Target: phosphopantetheine-binding protein from *Xanthomonas sacchari* (the sequence may be one domain of it).

Target sequence: PANAVEQALLEIWTALLKREDLAVSDNFFQKGGHSLLATRLASQIRRRFEVDFTLKSLFELPSIEEQACMIAITKEPGKQLATEQENTMEEFDV

Starting minibinder, 70 residues: HKLSAKKRARIIRIIERNLRNNKPIFREEIRKIKEAGGEDADEQVKEILKLHKKIRASLKAILKELKAAN

Predicted structure:
């Protein structure tokens, strides 16, 4: 992992997938991930980083590198993703 | 935000695979809850079934959206 966000994501992935052989370029769905675990991953990302992260985001950003990049951009002051009307905070947690 | 046609097709295939495989995944999760045998196992099973319905609905909605785009 190249940074603290990637390291935190690696820890979350390791716990969810129960694997210790993960690289930041690995695809979640090729390393044992599926929709239940993806939902849990999205929930943990939202809690850990206080960002809007959805199940759809997971399918679009299936690697730690991609997720970390998106998280970093979202947390920069003065930068926001453009999808305001689809940003509902009512997705369920598990 | 728009995705390349190749990436969109790949995501569609992944979602369709997940929809086909959801039932056995949730069945196994329910088995684990019952095997653990906690006194709240019935409530945990009920919550997993609700989650299964919500995940299937979400996957179908995403799939519809992706198939409607070019």
């Amino acid at each position: 992992p190249a940074n603290a966000v990637e390291q935190a994501l690696l820890e979350i992935w390791t716990a969810l997938l129960k694997r210790e052989d993960l690289a930041v370029s690995d695809n979640f769905f090729q390393k044992g991930g599926h929709s239940l675990l993806a939902t849990r991953l999205a929930s943990q990302i939202r809690r850990r980083f206080e960002v809007d992260f959805t199940l759809k985001s997971l399918f679009e950003l299936p690697s730690i590198e991609e997720q970390a990049c998106m998280i970093a951009i979202t947390k920069e002051p003065g930068k926001q993703l453009a999808t305001e009307q689809e940003n509902t905070m009512e997705e369920f947690d598990v | 935000h728009k995705l390349s046609a190749k990436k969109r097709a790949r995501i569609i295939r992944i979602i369709e695979r997940n929809l086909r495989n959801n039932k056995p995944i949730f069945r196994e999760e329910i088995r684990k809850i019952k095997e653990a045998g906690g006194e709240d196992a019935d409530e945990q099973v009920k919550e997993i079934l609700k989650l299964h319905k919500k995940i299937r609905a979400s996957l179908k909605a995403i799939l519809k959206e992706l198939k409607a785009a070019n």

The structures and the effect of every substitution were computed with a structure prediction model, not measured.

### Design 1: K7R + I15N + E29W

K7R + I15N + E29W, made in the starting binder, ranked far lower, and the start remained the current lead. All three positions lie on binder helix 1. K7 had hydrogen-bonded through its side chain to the backbone of target E60, I15 had rested on target F59, and E29 had touched target L36 while forming a salt bridge with target R40. The model could not place the variant reliably. One likely factor was W29, which has no negative charge to offer R40, but the three changes were not separated.

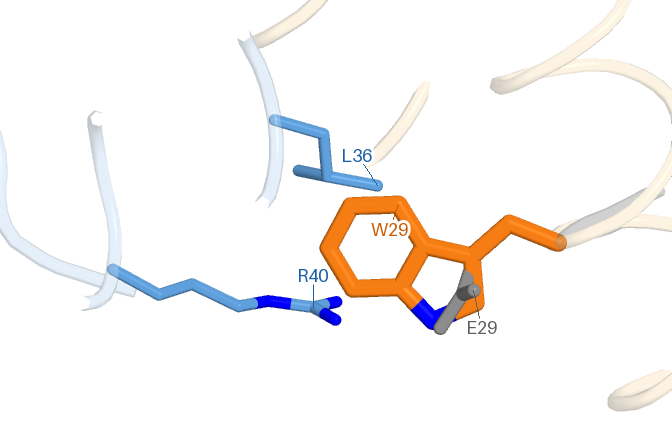
E29W laid onto the earlier design's pose, with the old side chain gray, the new one orange and target residues L36 and R40 blue. The close-ups each come from a single predicted structure, whose polar contacts are dashed; a bond that most other predictions lack is treated as absent in the text.

### Design 2: I25L + L51Y + K54E

With I25L + L51Y + K54E, predicted binding was much weaker, so the starting binder stayed in the lead. I25 on helix 1 had contacted target H34 and L36, and L51 on helix 2 had also lain against L36. K54, on helix 2, had no lasting target contact. No trustworthy position was predicted for the new side chains. Y51 is bulkier and more polar than leucine, which may have suited apolar L36 poorly, though K54E also reversed a charge.

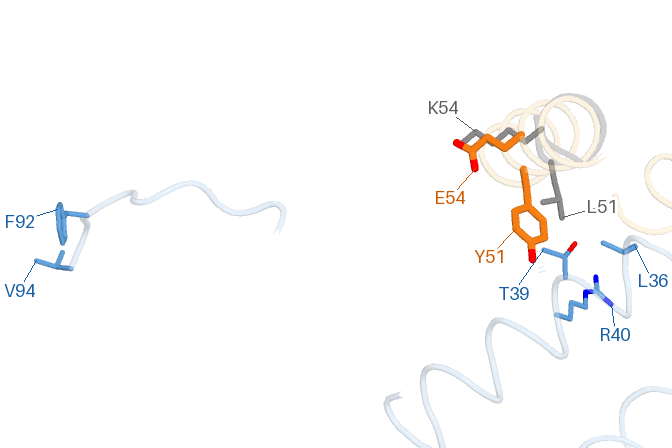
L51Y and K54E, shown with target residues L36, T39, R40, F92 and V94.

### Design 3: I15V + N22L + H52K

I15V + N22L + H52K improved predicted binding over the start, and this design became the current lead. On helix 1, V15 kept the contact with target F59. N22 had hydrogen-bonded to target S35, whereas L22 only grazed it. Position 52, on helix 2, touched nothing steadily before or after. Unchanged binder N18 gained contact with F59. Valine is smaller than isoleucine but still apolar, which probably let it keep its place against the aromatic ring. The contacts do not show which substitution brought the gain.

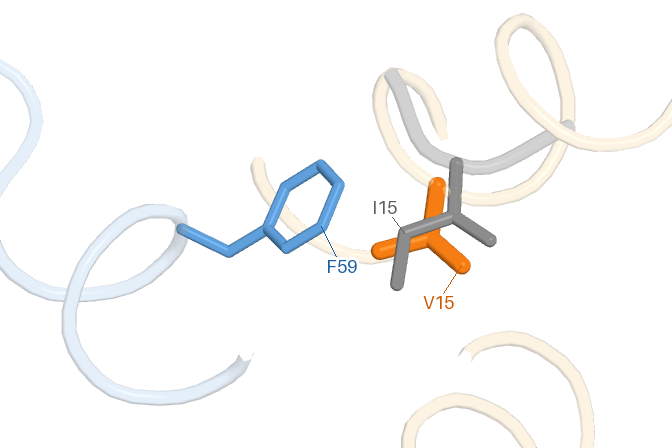
I15V beside target residue F59.

### Design 4: K7Q + R17Y + E29A + L59N

K7Q + R17Y + E29A + L59N made the binder far less likely to bind, by the model, and the current lead was kept. K7 had bonded to the backbone of target E60, R17 had only brushed target F29, and E29 had paired with target R40 and touched L36. On helix 2, L59 had sat against target L55 and F59. The predicted complex was too uncertain to read new contacts. Polar N59 was probably a poor match for two apolar neighbors, but E29A also removed a charge.

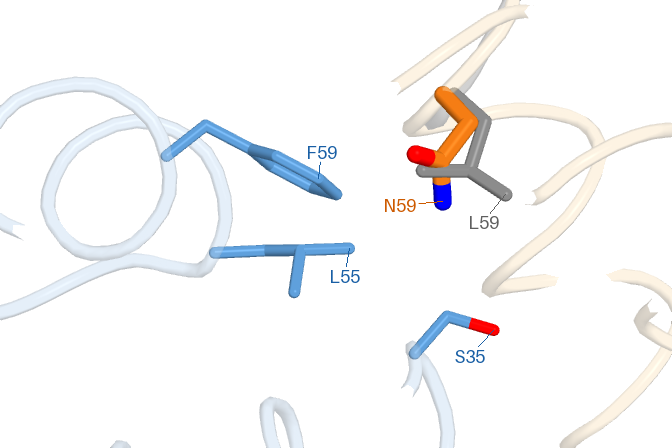
L59N laid onto the earlier design's pose, with target residues S35, L55 and F59.

### Design 5: R10A + I14N + I25V

R10A + I14N + I25V ranked lower than the current lead, which was retained. All three sites are on helix 1. R10 had lightly touched target N27 and Q30, and A10 reached neither steadily. N14 kept the contacts of I14 with target F29 and F59, and V25 kept those of I25 with target H34 and L36. The loss of a long, charged side chain at position 10 may have mattered, but the contacts changed too little to settle it.

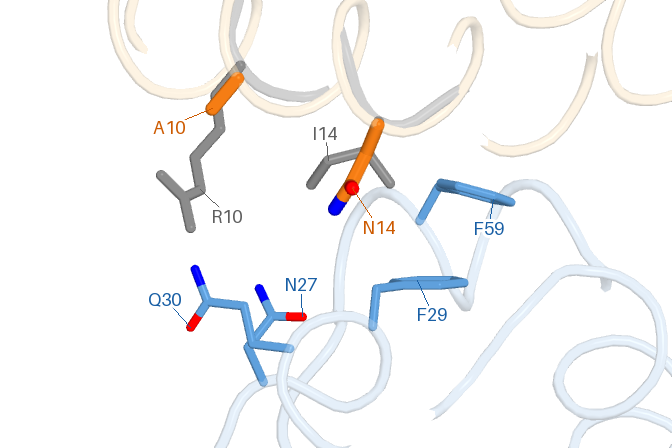
I14N and R10A, with target residues N27, F29, Q30 and F59.

### Design 6: L51Y + I55K + S58V

L51Y + I55K + S58V, all on helix 2, brought a large drop in predicted binding, and the lead did not change. L51 had lain at the edge of target L36, T39 and F92. I55 had been in firmer contact with target S35, L36 and T39, and S58 had been just within reach of target L55. The model settled on no dependable arrangement. K55 put a positive charge where an apolar side chain had been, a plausible cost, although its partners changed too.

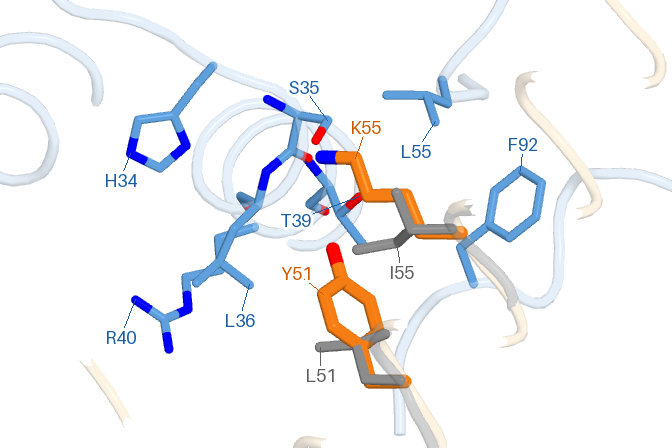
I55K and L51Y laid onto the earlier design's pose, with target residues H34, S35, L36, T39, R40, L55 and F92.

### Design 7: K2N + I14N + I25V + S58Q

K2N + I14N + I25V + S58Q ranked higher than the design carrying V15, L22 and K52, and it took over as the current lead. N2, in the loop before helix 1, had no steady target contact, as with K2. N14 still met target F29 and F59, V25 kept target H34 but lost L36, and Q58 grazed target L55 much as S58 had. I14N and I25V had also appeared in Design 5, on the same parent. The better result here therefore came from the absence of R10A, the presence of K2N or S58Q, or some mix of these.

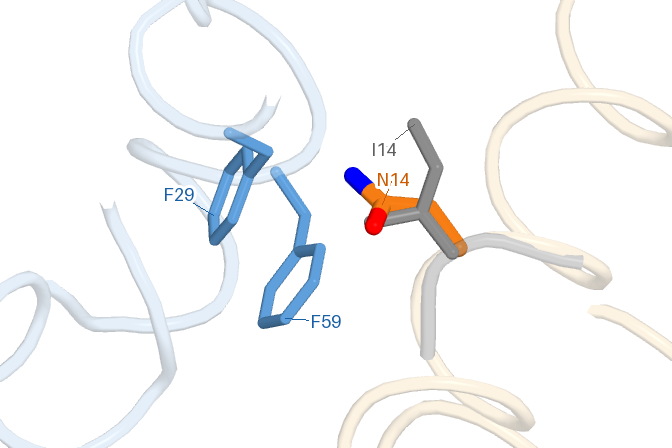
I14N beside target residues F29 and F59.

### Design 8: F26I + L51V + E65L

For F26I + L51V + E65L, predicted binding was strongly reduced, and the lead was left as it was. F26 on helix 1 and L51 on helix 2 had both rested on target L36, while E65, near the end of helix 2, had formed a salt bridge with target K56. No new interface could be assigned with confidence. L65 is uncharged and could not have replaced that salt bridge, a likely contributor. The smaller side chains at 26 and 51 may also have counted.

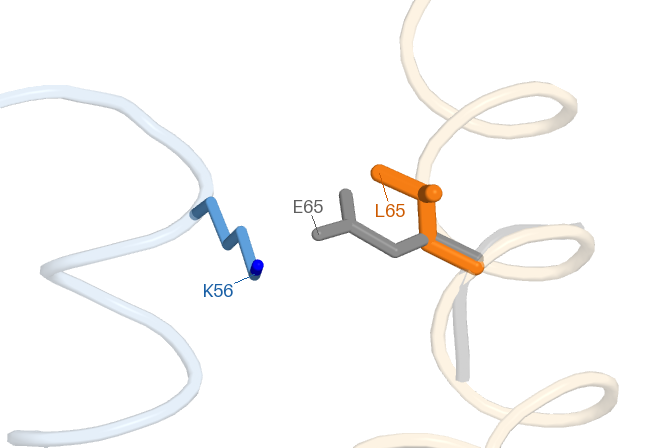
E65L laid onto the earlier design's pose, beside target residue K56.

### Design 9: N14L + V15Y + N18Q

N14L + V15Y + N18Q, three neighboring changes on helix 1, ranked far below the current lead, which stood. N14 had touched target F29 and F59, and V15 had touched F59. N18 had met F29, S35 and F59 and had bonded through its side chain to the backbone of S35. The variant's contacts could not be resolved. Y15 is much larger than valine and Q18 is longer than asparagine, so crowding is a reasonable guess.

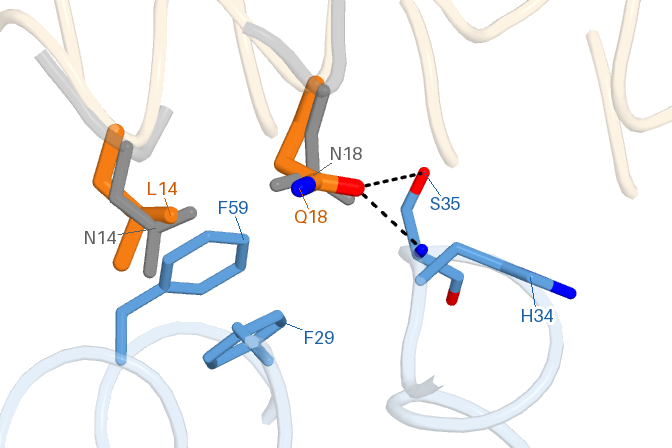
N18Q and N14L, with target residues F29, H34, S35 and F59.

### Design 10: N14F + V25H + I55Q + Q58I

N14F + V25H + I55Q + Q58I was much less likely to bind, by the model, and was not carried forward. On helix 1, N14 had contacted target F29 and F59, and V25 had contacted target H34. On helix 2, I55 had lain against target S35, L36 and T39, with Q58 at the margin of target L55. The prediction offered no firm pose. Q55 is polar where isoleucine had made apolar contact, which may have hurt, as K55 may have in Design 6.

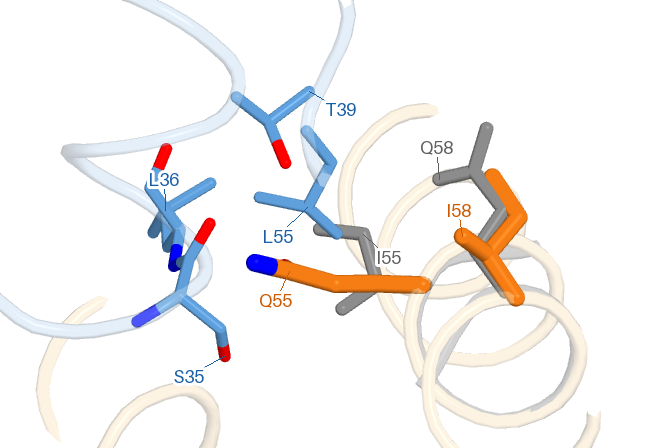
I55Q and Q58I laid onto the earlier design's pose, with target residues S35, L36, T39 and L55.

### Design 11: H1Q + F26T + L51N

H1Q + F26T + L51N gave far weaker predicted binding, and the lead was unchanged. The binder was predicted in a different pose. Q1, in the opening loop, now skimmed target N3 and A72, where H1 had touched nothing steadily. F26 and L51 had both rested on target L36, but T26 and N51 made no steady contact. Both replacements are smaller and more polar, which probably weakened the hold on that leucine.

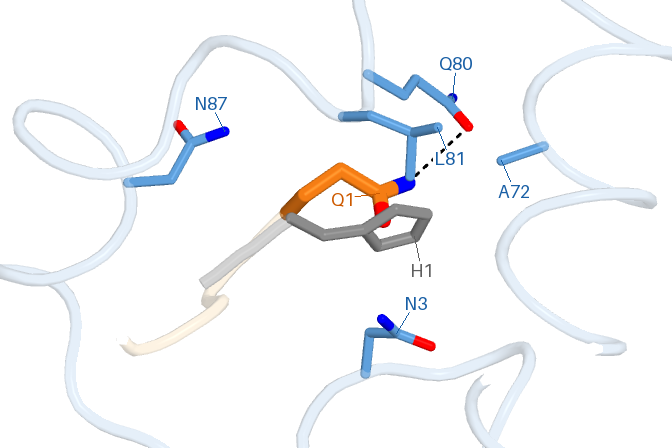
H1Q, with the old binder laid onto the new pose and target residues N3, A72, Q80, L81 and N87.

### Design 12: V15T + L22S + E65Q

V15T + L22S + E65Q ranked far lower, leaving the current lead in place. V15 had touched target F59, L22 had stayed at the fringe of target S35, and E65 had been salt-bridged to target K56. The computed pose was not reliable enough to interpret. Q65 is close to glutamate in size but has no charge, so loss of the attraction to K56 was a likely factor, not an isolated one.

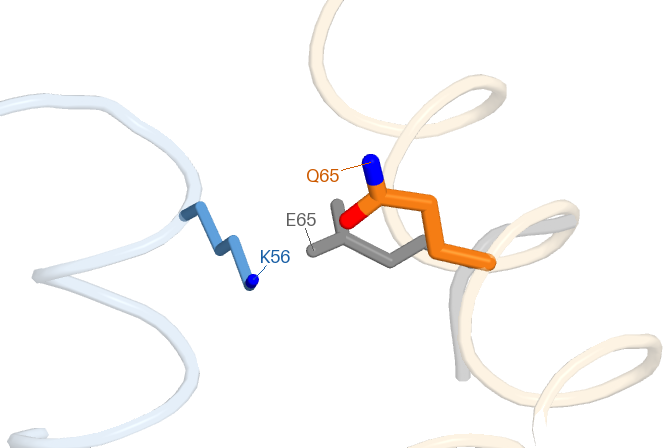
E65Q laid onto the earlier design's pose, beside target residue K56.

### Design 13: N18S + F26M + E65Y

N18S + F26M + E65Y sharply reduced predicted binding, and the design was set aside. N18 had touched target F29, S35 and F59 and bonded to the backbone of S35, F26 had covered target L36, and E65 had paired with target K56. None of these contacts could be confirmed afterward. S18 is polar but shorter than asparagine, so it may not have reached as far. Y65 also lacked the charge.

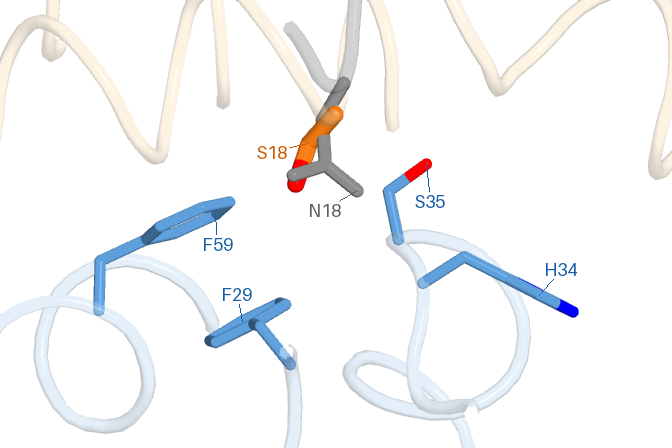
N18S laid onto the earlier design's pose, with target residues F29, H34, S35 and F59.

### Design 14: H1S + I48A + L63A

H1S + I48A + L63A strengthened predicted binding, and the design became the new current lead. H1 and L63 had made no steady target contact, and neither did S1 or A63. On helix 2, I48 had skirted target L36 and R40, and A48 no longer did. Unchanged V25 regained contact with target L36. The small replacements gave up little at the interface, but the contacts do not explain the improvement.

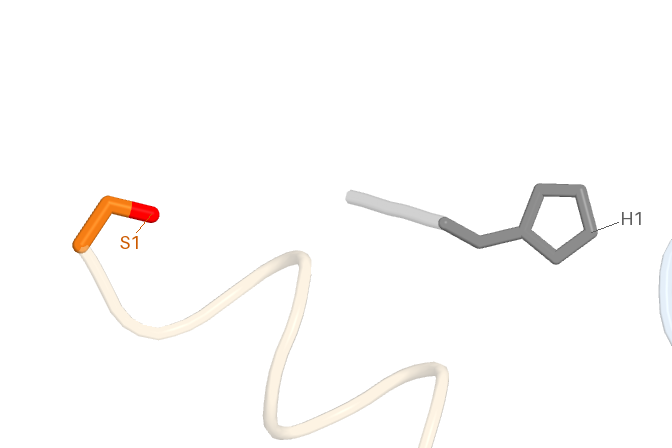
H1S, with the old binder laid onto the new pose and no target residue close enough to be drawn.

### Design 15: I11Y + Q58V + I62A

I11Y + Q58V + I62A ranked far below the new lead, which was kept. I11 on helix 1 had met target F59 and E60. On helix 2, Q58 had rested on target L55, and I62 on target L55 and K56. The variant had no well-defined pose. A62 is much smaller than isoleucine and Y11 much larger, so either could have upset the fit.

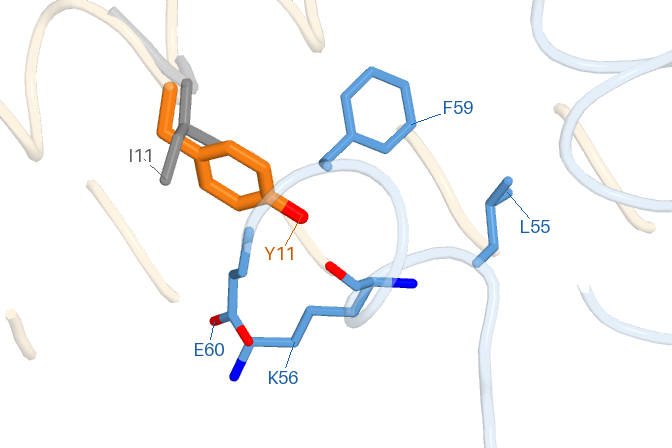
I11Y laid onto the earlier design's pose, with target residues L55, K56, F59 and E60.

### Design 16: V25S + L59H + E65H

With V25S + L59H + E65H, predicted binding was far weaker, and the lead held. V25 had touched target H34 and L36, L59 had touched target L55 and F59, and E65 had bridged to target K56. The model placed none of the replacements securely. S25 and H59 are more polar than the side chains they replaced, probably a poor exchange beside apolar target residues, and H65 lacks glutamate's negative charge.

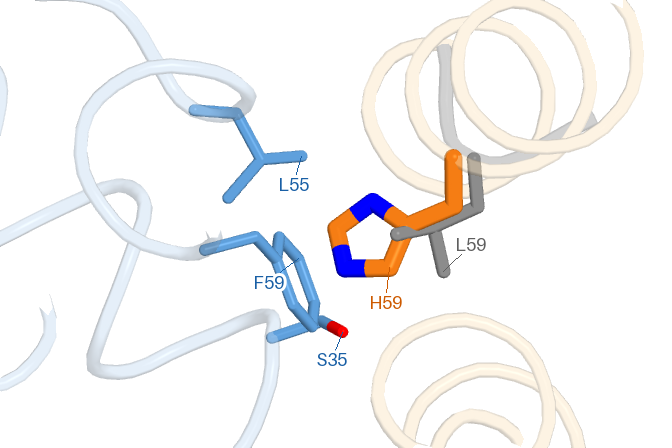
L59H laid onto the earlier design's pose, with target residues S35, L55 and F59.

### Design 17: I11A + N18L + V25I + I62D

I11A + N18L + V25I + I62D was far less likely to bind, by the model, so the lead stayed. I11 had met target F59 and E60, V25 had met H34 and L36, and I62 had met L55 and K56. N18 had touched target F29, S35 and F59, with hydrogen bonds to S35 and its backbone. No credible interface emerged. The side chain of L18 cannot form hydrogen bonds, a likely loss at S35. V25I only restored the starting residue.

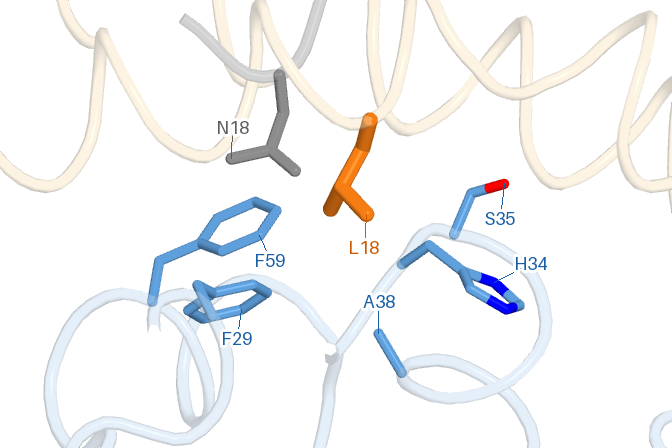
N18L, with target residues F29, H34, S35, A38 and F59.

### Design 18: I11F + N18S + L22N + E65Y

I11F + N18S + L22N + E65Y led to a large fall in predicted binding and was not adopted. I11 had contacted target F59 and E60, N18 had contacted F29, S35 and F59 and hydrogen-bonded at S35, L22 had barely reached S35, and E65 had paired with K56. The pose was again unreliable. N18S and E65Y had already failed together in Design 13. Loss of the charge at 65 fits both results, without proving the cause.

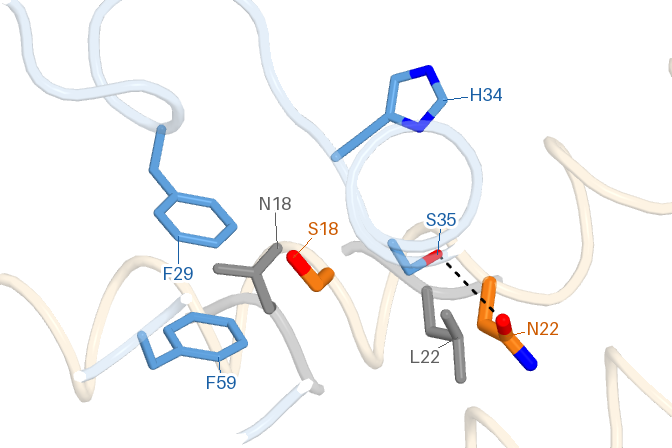
N18S and L22N, with target residues F29, H34, S35 and F59.

### Design 19: I11V + N14Y + F26Y

I11V + N14Y + F26Y, all on helix 1, ranked far lower, and the lead was unchanged. Most contacts survived: V11 still met target F59 and E60, and Y26 still met target L36. Y14 kept F29 and F59 and added contact and a hydrogen bond with target Q30. Unchanged N18, however, lost its hydrogen bond to S35, though that alone hardly accounts for so large a drop. The bulk of Y14 may have disturbed the packing.

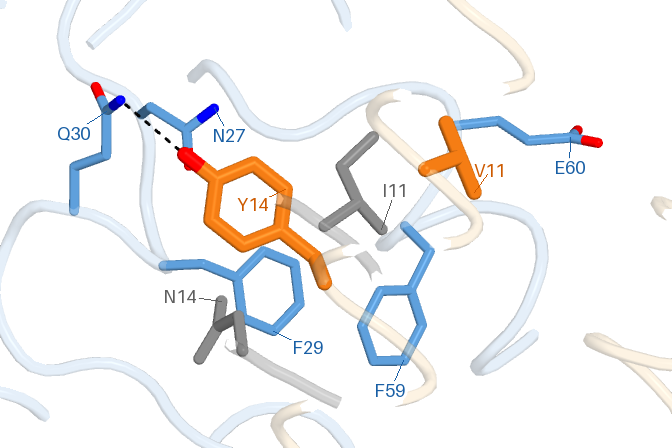
N14Y and I11V, with target residues N27, F29, Q30, F59 and E60.

### Overall best

Design 14 finished as the best of the series and ranked far above the starting binder. Its sequence was: SNLSAKKRARIIRNVERNLRNLKPVFREEIRKIKEAGGEDADEQVKEALKLKKKIRAQLKAIAKELKAAN

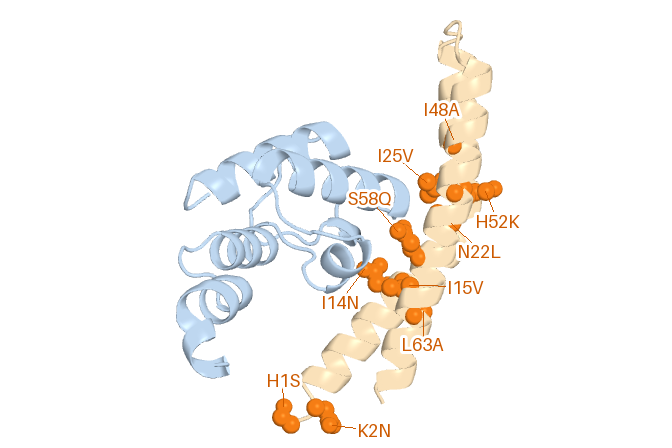
The whole final complex, with the target pale blue, the binder pale orange and the side chains that differ from the start as orange spheres.

### What this target wants from a binder

The predictions favor two binder helices that cover target F29, L36, L55 and F59 with mostly apolar side chains, with polar and charged contacts around them. Almost every substitution was tested in company, so these lessons describe patterns, not proven single effects.

On helix 1, I11 beside F59 and E60 is best kept, since Y, A, F and V all came with large losses. Position 15 accepted V against F59, while N, Y and T appeared only in failed designs. F26 on L36 is also best kept: I, T, M and even Y fared badly. Position 25 worked as I or V, with L, H and S found only in losing sets. On helix 2, L51, I55, L59 and I62 favor staying apolar, and polar or charged replacements there never accompanied a gain.

Polarity has its place too. N14 was accepted between F29 and F59, whereas L, F and Y there were not. N18 suits S35, and Q, S and L all came with large losses. K7 is favored at the backbone of E60.

Two acidic side chains stand out: E29 opposite R40 and E65 opposite K56. Every replacement tried at either lacked the negative charge, and every such design ranked far lower.

What to avoid, then, is removing those charges, placing polar groups against L36 or L55, and adding bulk around N14, V15 and N18. Changes away from steady contacts, such as those at positions 1, 2, 48, 52 and 63, were present in improved designs, but their separate effects remain unknown.